The target was the DOC domain of human Cullin-7. The site considered here combined a strand rich in charged residues with neighbouring loops and short helical segments.

Target sequence: PINIPFFDVFLRYLCQGSSVEVKEDKCWEKVEVSSNPHRASKLTDHNPKTYWESNGSAGSHYITLHMRRGILIRQLTLLVASEDSSYMPARVVVCGGDSTSSLHTELNSVNVMPSASRVILLENLTRFWPIIQIRIKRCQQGGIDTRIRGLEILGPKPTFWPVFREQLCRHTRLFYMVRA

The starting binder was a 126-residue nanobody (VHH): EVQLVESGGGLVQAGGSLRLFCAASGFTFSRYTMAWLRQAPGKRREWVADINGDGNTNYADSVKDRFTISRDNAKNTVSLQMNSLKPEDTAIYFCARLLFGFVDSSGNTLLVFDYWGQGTQVTVSS

Predicted complex (target, then binder):
Amino acid sequence: PINIPFFDVFLRYLCQGSSVEVKEDKCWEKVEVSSNPHRASKLTDHNPKTYWESNGSAGSHYITLHMRRGILIRQLTLLVASEDSSYMPARVVVCGGDSTSSLHTELNSVNVMPSASRVILLENLTRFWPIIQIRIKRCQQGGIDTRIRGLEILGPKPTFWPVFREQLCRHTRLFYMVRA
Amino acid sequence: EVQLVESGGGLVQAGGSLRLFCAASGFTFSRYTMAWLRQAPGKRREWVADINGDGNTNYADSVKDRFTISRDNAKNTVSLQMNSLKPEDTAIYFCARLLFGFVDSSGNTLLVFDYWGQGTQVTVSS
Repeated sequence: PINIPFFDVFLRYLCQGSSVEVKEDKCWEKVEVSSNPHRASKLTDHNPKTYWESNGSAGSHYITLHMRRGILIRQLTLLVASEDSSYMPARVVVCGGDSTSSLHTELNSVNVMPSASRVILLENLTRFWPIIQIRIKRCQQGGIDTRIRGLEILGPKPTFWPVFREQLCRHTRLFYMVRA
Repeated sequence: EVQLVESGGGLVQAGGSLRLFCAASGFTFSRYTMAWLRQAPGKRREWVADINGDGNTNYADSVKDRFTISRDNAKNTVSLQMNSLKPEDTAIYFCARLLFGFVDSSGNTLLVFDYWGQGTQVTVSS
């Protein structure tokens, strides 16, 4: 069974007091993908010529954002390309939650025009969502795999962040994590 | 209950070959990316190769072109063919099941495994 995965990686809470050092492309801690994690970096490389492509055997296709604490999303944009044809998303649903096991709040649902290059998924959120999941529900032309060219995430600079150092020094070793 | 059992390790001369096997049970094998990890004496466990349910493969730079990962979804097995072995390949090799992966804010790709076997020793003599 799967328990609490990466609590100790959030020891960066000590750095939250320096809000002026947070750049817009650092609004997130992790970008998790449903499949093909070796290409996940193509979602965050700011290069529209590269893409993350799903694996069809995974069954469903989604991207899960683990947000930096206290970041209220001003805009979340999905970068797509019409040249991807059947790999292009057609319908995208965005959900939020307090954990990856409780993603129950639908924040938006968007139909993607075949000519689109930028799809605004979220605007001006008024509460913090630690977890945002982008679900690719359908692809153009009945495609079963998807290609995403990037993510653009804009958030205001954090102005305040509580410090909880004592509780952040504990973790459970139920998983083994390695750098690829 | 998920079980992963490695076999095929042994002693081999540098330049030689070995084939490792992993028998998997207790889960829907074809839906999961499977991996080989290794741990050399005094070092942290490192990723070697993985293969998704569709058969797509990824390799660490240190083993690319020498090692070949493969899977048989009908037999629930993962194999690692290791050619042109070097003393630096000496390690305990573990079969592992990928739970998920992510990219962190520094650009590192990280893979998280929820199950692994007891490992099989590979020793490459010079």

Residues are numbered sequentially along each chain, not by an antibody scheme. On the target, the site comprised the loop D25 to W28, the strand E29 to V33, the helical residues P37, H38, A40, S41 and T44, and the stretch N55 to S57. All structures and binding effects described here were computed, not measured. At each step, a script edited the best design so far, termed the parent sequence. The starting nanobody had no reliably predicted binding mode.

Step 1 combined D54N and N58H in CDR2 with T109I in CDR3, and predicted affinity diminished relative to the parent sequence. The edits removed a negative charge, added an imidazole ring and replaced a hydroxyl with hydrocarbon. Neither design could be placed reliably on the target, so contacts could not explain the loss.

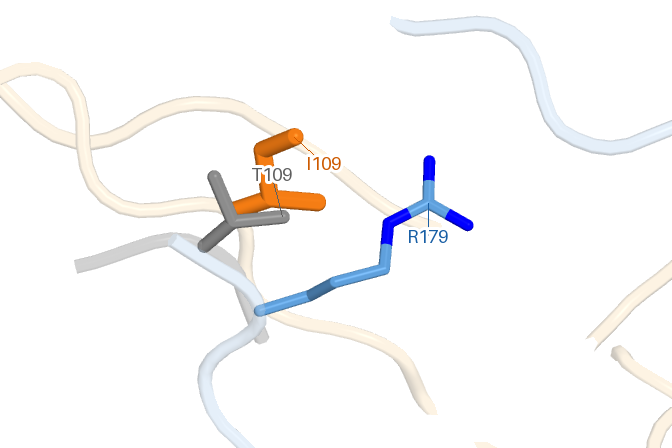
T109I near target R179, with the old binder laid onto the new pose and the old side chain in gray, the new one in orange and target residues in blue. Throughout, dashed lines are the polar contacts of just the one model drawn; the text goes by what most predictions agree on, which may be fewer bonds.

In step 2, the variant carrying D54N, N58R and S105D showed a loss in predicted binding. CDR2 became more positive and CDR3 more negative, but the binding mode remained unresolved and offered no structural explanation.

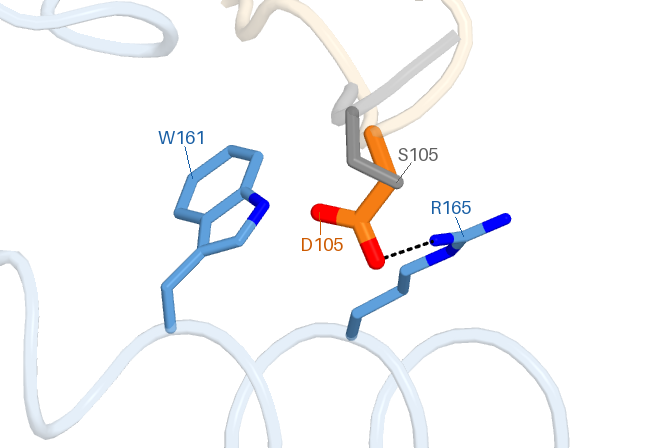
S105D near target W161 and R165, with the old binder laid onto the new pose.

Introducing F100Y, F113V and D114Y in step 3 loosened predicted binding. These edits redistributed aromatic bulk within CDR3 and removed a carboxylate. With the complex still uncertain, the loss could not be traced to any of them.

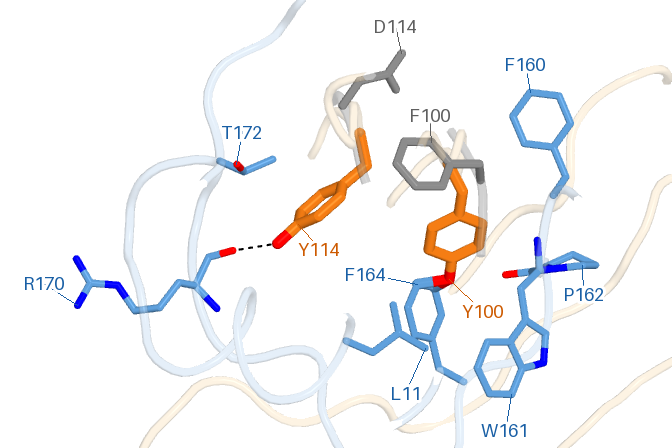
F100Y and D114Y near target F160, W161, F164 and R170, with the old binder laid onto the new pose.

With N52Y in CDR2 and Y115F in CDR3, in step 4, computed affinity diminished. A small amide became a large phenol, and an existing ring lost its hydroxyl, again without any dependable interface to interpret.

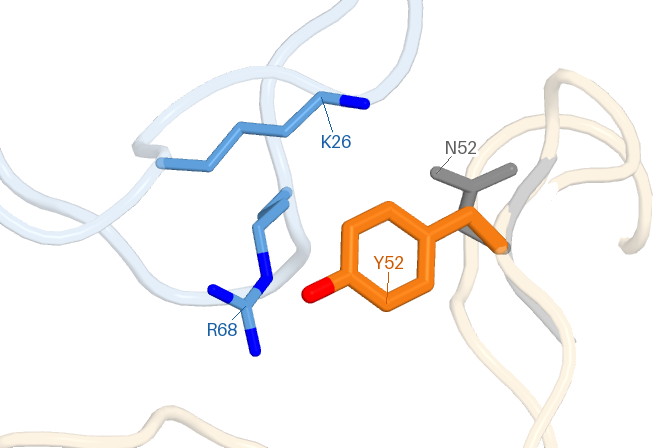
N52Y near target K26 and R68, with the old binder laid onto the new pose.

Step 5 examined V112P alone, and the result was a loss in modelled binding. Proline restricts the backbone and removes an amide hydrogen, which may have suited CDR3 poorly, although no trustworthy contacts supported that inference.

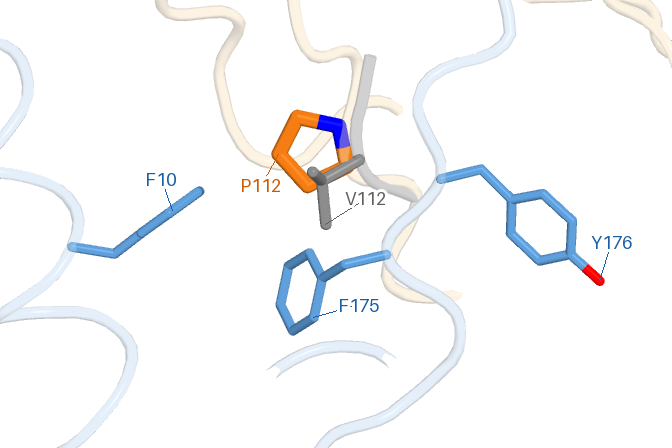
V112P near target F10, F175 and Y176, with the old binder laid onto the new pose.

When D54N and F100Y were introduced in step 6, predicted binding became much tighter, and the variant became the parent sequence. The nanobody now adopted a well-defined position. In CDR2, N54 hydrogen-bonded to the backbone of target N55, while in CDR3, Y100 rested against target E32. An amide can donate hydrogen bonds where a carboxylate cannot, and tyrosine offers a polar ring plausibly suited to an acidic neighbour. Both edits had appeared separately in losing combinations, however, and neither could be credited alone.

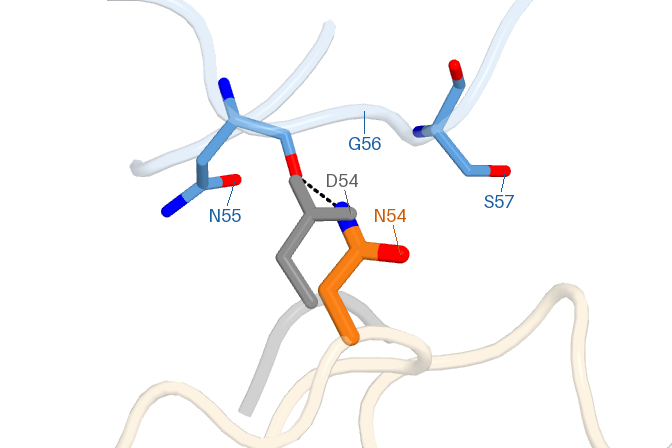
D54N beside target N55, G56 and S57.

After N52T, L111F and V112P in step 7, predicted affinity fell sharply, and the binding mode became uncertain. In the parent sequence, N52 had hydrogen-bonded to target N55, L111 had touched target P37 and A180 while pairing with the backbone of V178, and V112 had lain against target F175 and M177. A shorter polar group, a bulkier ring or a constrained backbone could each have disturbed this arrangement.

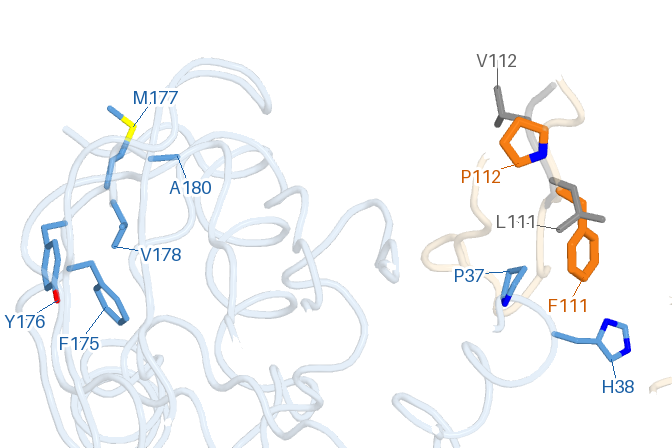
L111F and V112P with target P37, F175, M177, V178 and A180.

Step 8 tested F102M in CDR3, and the result was a large loss in predicted binding. The binder's F102 had lain against target K30, E32 and M177, whereas the methionine variant had no dependable placement. This single edit suggested that hydrophobicity was insufficient, and that a flat, rigid ring better suited the long side chains of the target strand.

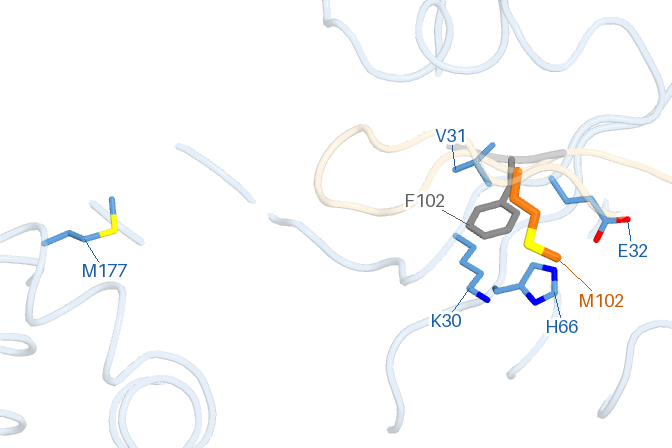
F102M with target K30, V31, E32, H66 and M177.

Introducing V103L in CDR3 at step 9 loosened predicted binding. V103 had paired with the backbone of target V31 and nestled among V31, A40 and S41. Leucine kept the backbone bond and the contacts with target A40 and S41, but traded packing against V31 for W28 and T44. The binder shifted, its S105 moving from target W28 to E29 and its T109 reaching target P37. The longer side chain probably fitted this recess less well, despite touching more of the target.

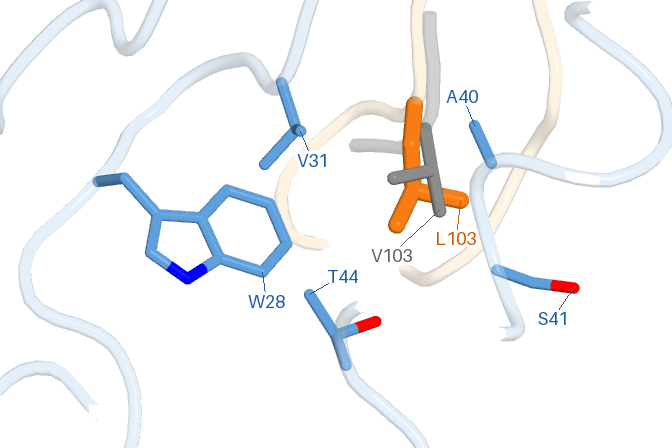
V103L among target W28, V31, A40, S41 and T44.

With N52S, N54D and Y100F in step 10, computed affinity diminished. S52 still hydrogen-bonded to target N55 but lost the bond to its backbone, F100 still met target E32, and binder S105 lost contact with target W28. D54 bonded to the backbone of target S57 instead of N55 and lay near target D145, where repulsion may have contributed. The complex stayed well defined although both step 6 edits were reversed, so they were not strictly required for docking.

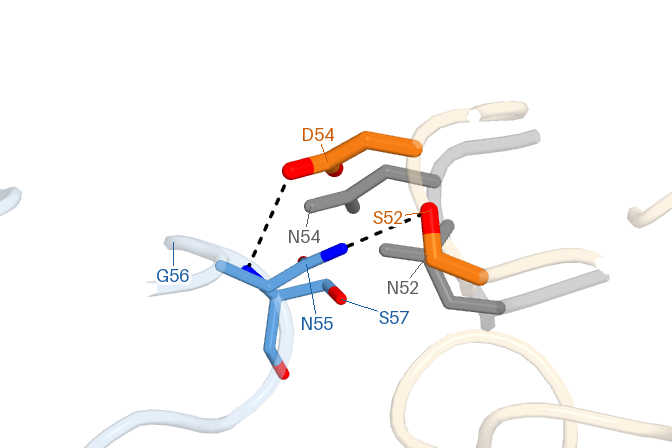
N54D and N52S beside target N55, G56 and S57.

In step 11, the V103W and T109D variant showed a large loss in modelled binding and could no longer be positioned with confidence. Tryptophan was probably too large for the space by target V31, A40 and S41, consistent with the leucine result. However, aspartate also put a charge where T109 had touched target A180 and paired with its backbone, so the causes were inseparable.

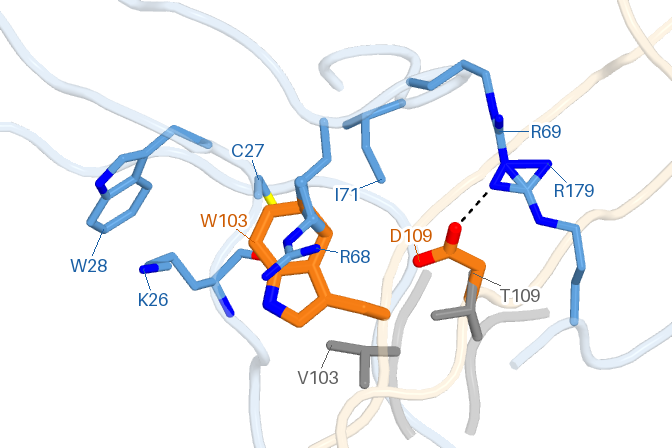
V103W and T109D near target K26, W28, R68 and R179, with the old binder laid onto the new pose.

When N58K, T109E and V112M were introduced in step 12, predicted binding became much looser, and no clear binding mode remained. In the parent sequence, N58 had contacted target H38, T109 target A180, and V112 target F175 and M177. All three replacements were longer and more flexible, and two were charged, which may have been ill suited to these largely uncharged surfaces.

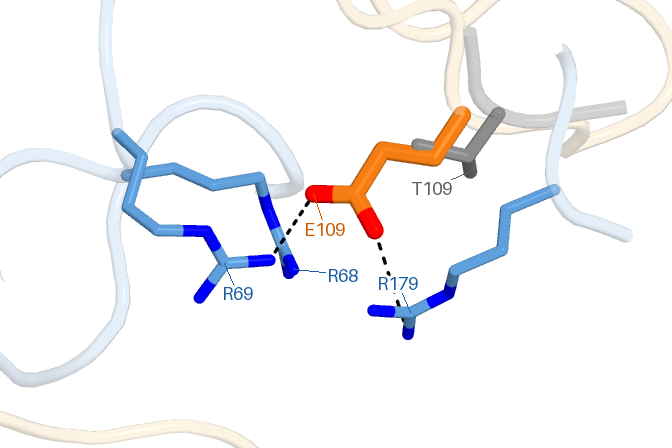
T109E near target R68, R69 and R179, with the old binder laid onto the new pose.

After N58L, Y100R and L111I in step 13, predicted affinity dropped steeply. The original residues had met target H38, E32 and P37, respectively, but the variant's contacts could not be assigned. Arginine might have been expected to complement target E32, yet any such benefit did not rescue a combination that also removed a ring, removed an amide and moved a side-chain branch.

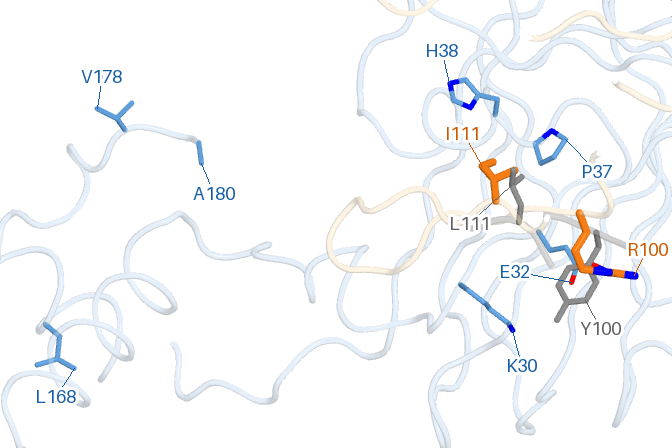
L111I and Y100R with target K30, E32, P37, H38 and A180.

Step 14 examined N52D, F102Y and T109I, and the resulting gain in predicted binding made this variant the parent sequence. D52 hydrogen-bonded to and lay against target N55, although the bond to its backbone was lost. Y102 kept a ring against target K30 and E32 while leaving M177, and its hydroxyl may have suited those charged neighbours. Binder position 109 moved from target A180 to the helical residues H38 and S41, and binder S105 lost contact with target W28. No edit was isolated, and T109I had been part of a losing combination in step 1, so any benefit from it may have depended on context.

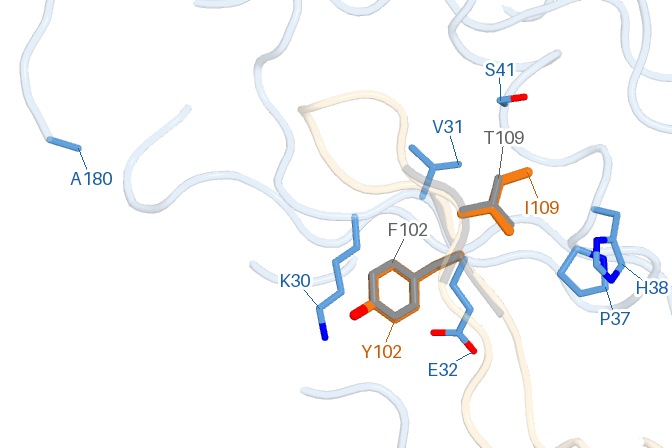
F102Y and T109I with target K30, E32, H38, S41 and A180.

Introducing G101L, V103L and S105D in step 15 greatly loosened predicted binding and left the complex unresolved. In the parent sequence, these CDR3 positions had formed backbone hydrogen bonds with target V33, V31 and E29, respectively, in the manner of an antiparallel strand pair, and S105 had also bonded to target K26. Bulk in place of glycine, the previously unfavorable leucine at 103 and a negative charge near target E29 could all have strained that pairing.

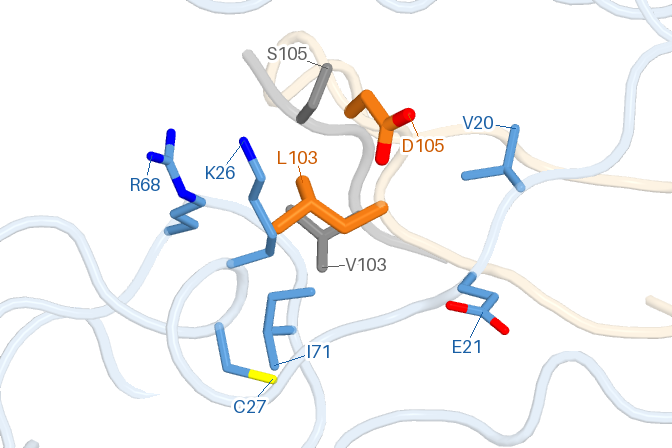
V103L and S105D near target E21, K26, C27 and R68, with the old binder laid onto the new pose.

With L110V in step 16, predicted affinity was essentially retained, and the parent sequence was kept. Neither side chain at this CDR3 position made a persistent contact with the target, which probably explained the tolerance. Binder S105 regained its contact with target W28 without evident benefit.

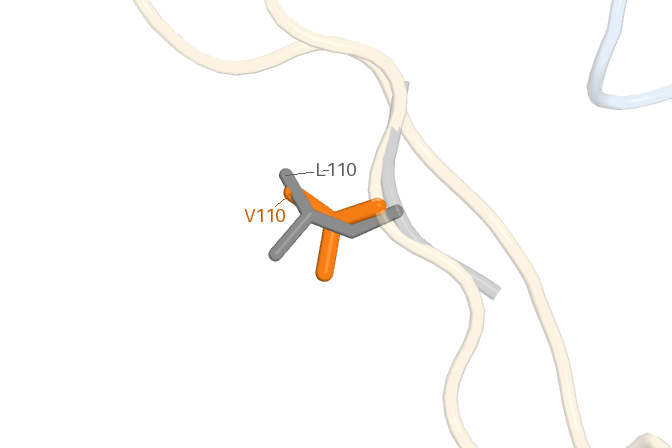
L110V, with no target residue close enough to be drawn.

Step 17 tested S105Y, and the result was a gain in predicted binding, so the edit was carried forward. Serine had made backbone hydrogen bonds with target K26 and E29, whereas tyrosine lay against target K26 and W28. Covering the lysine's hydrocarbon chain and the tryptophan with a broad ring apparently outweighed the lost bonds.

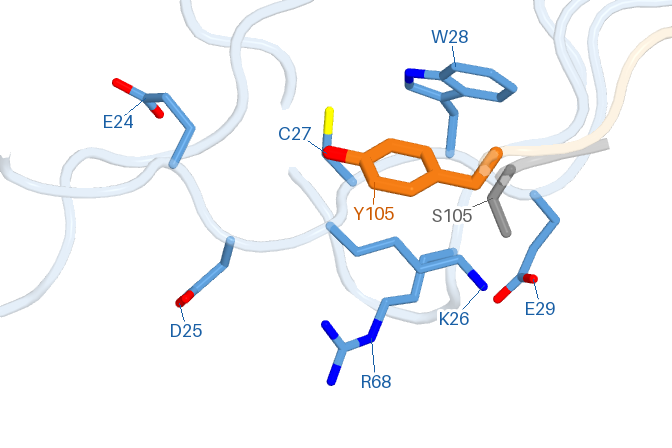
S105Y beside target D25, K26, C27, W28 and E29.

The best design overall came from step 17. It carried N52D, D54N, F100Y, F102Y, S105Y and T109I, had a confidently modelled interface and was predicted to bind far better than the starting nanobody.

Final sequence: EVQLVESGGGLVQAGGSLRLFCAASGFTFSRYTMAWLRQAPGKRREWVADIDGNGNTNYADSVKDRFTISRDNAKNTVSLQMNSLKPEDTAIYFCARLLYGYVDYSGNILLVFDYWGQGTQVTVSS

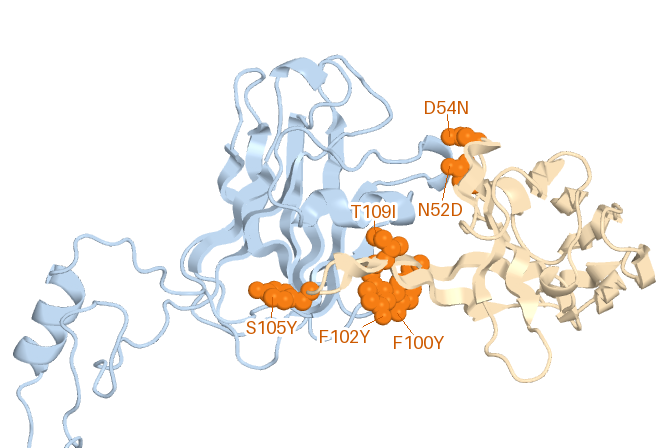
The whole final complex, with the target in pale blue, the binder in pale orange and side chains that differ from the start as orange spheres.

Taken together, the predictions favored a CDR3 running along the target strand, with binder G101 and V103 paired to the backbones of target V33 and V31. At binder position 103, compact valine suited the recess formed by target V31, A40 and S41. Aromatic side chains were favored around this core, with Y100 against target E32, Y102 against target K30 and E32, and Y105 against target K26 and W28. Single edits supported the preferences at 102, 103 and 105, whereas the others rested on combined edits or modelled contacts.

On the target's helical patch, the favored design placed aliphatic L98 and L111 against target P37, and I109 against target H38, A40 and S41. Target H38 was also met by the binder's framework W47 and CDR2 residues D50 and N58, with D50 supplying a hydrogen bond. Short polar side chains at binder positions 52 and 54 hydrogen-bonded to target N55. The predictions disfavored enlarging binder residue 103 or replacing the ring at 102 with a flexible chain. Less certainly, they argued against bulk at 101, arginine at 100, proline at 112, replacement of N58 or L111, and negative charge at 54, 105 or 109.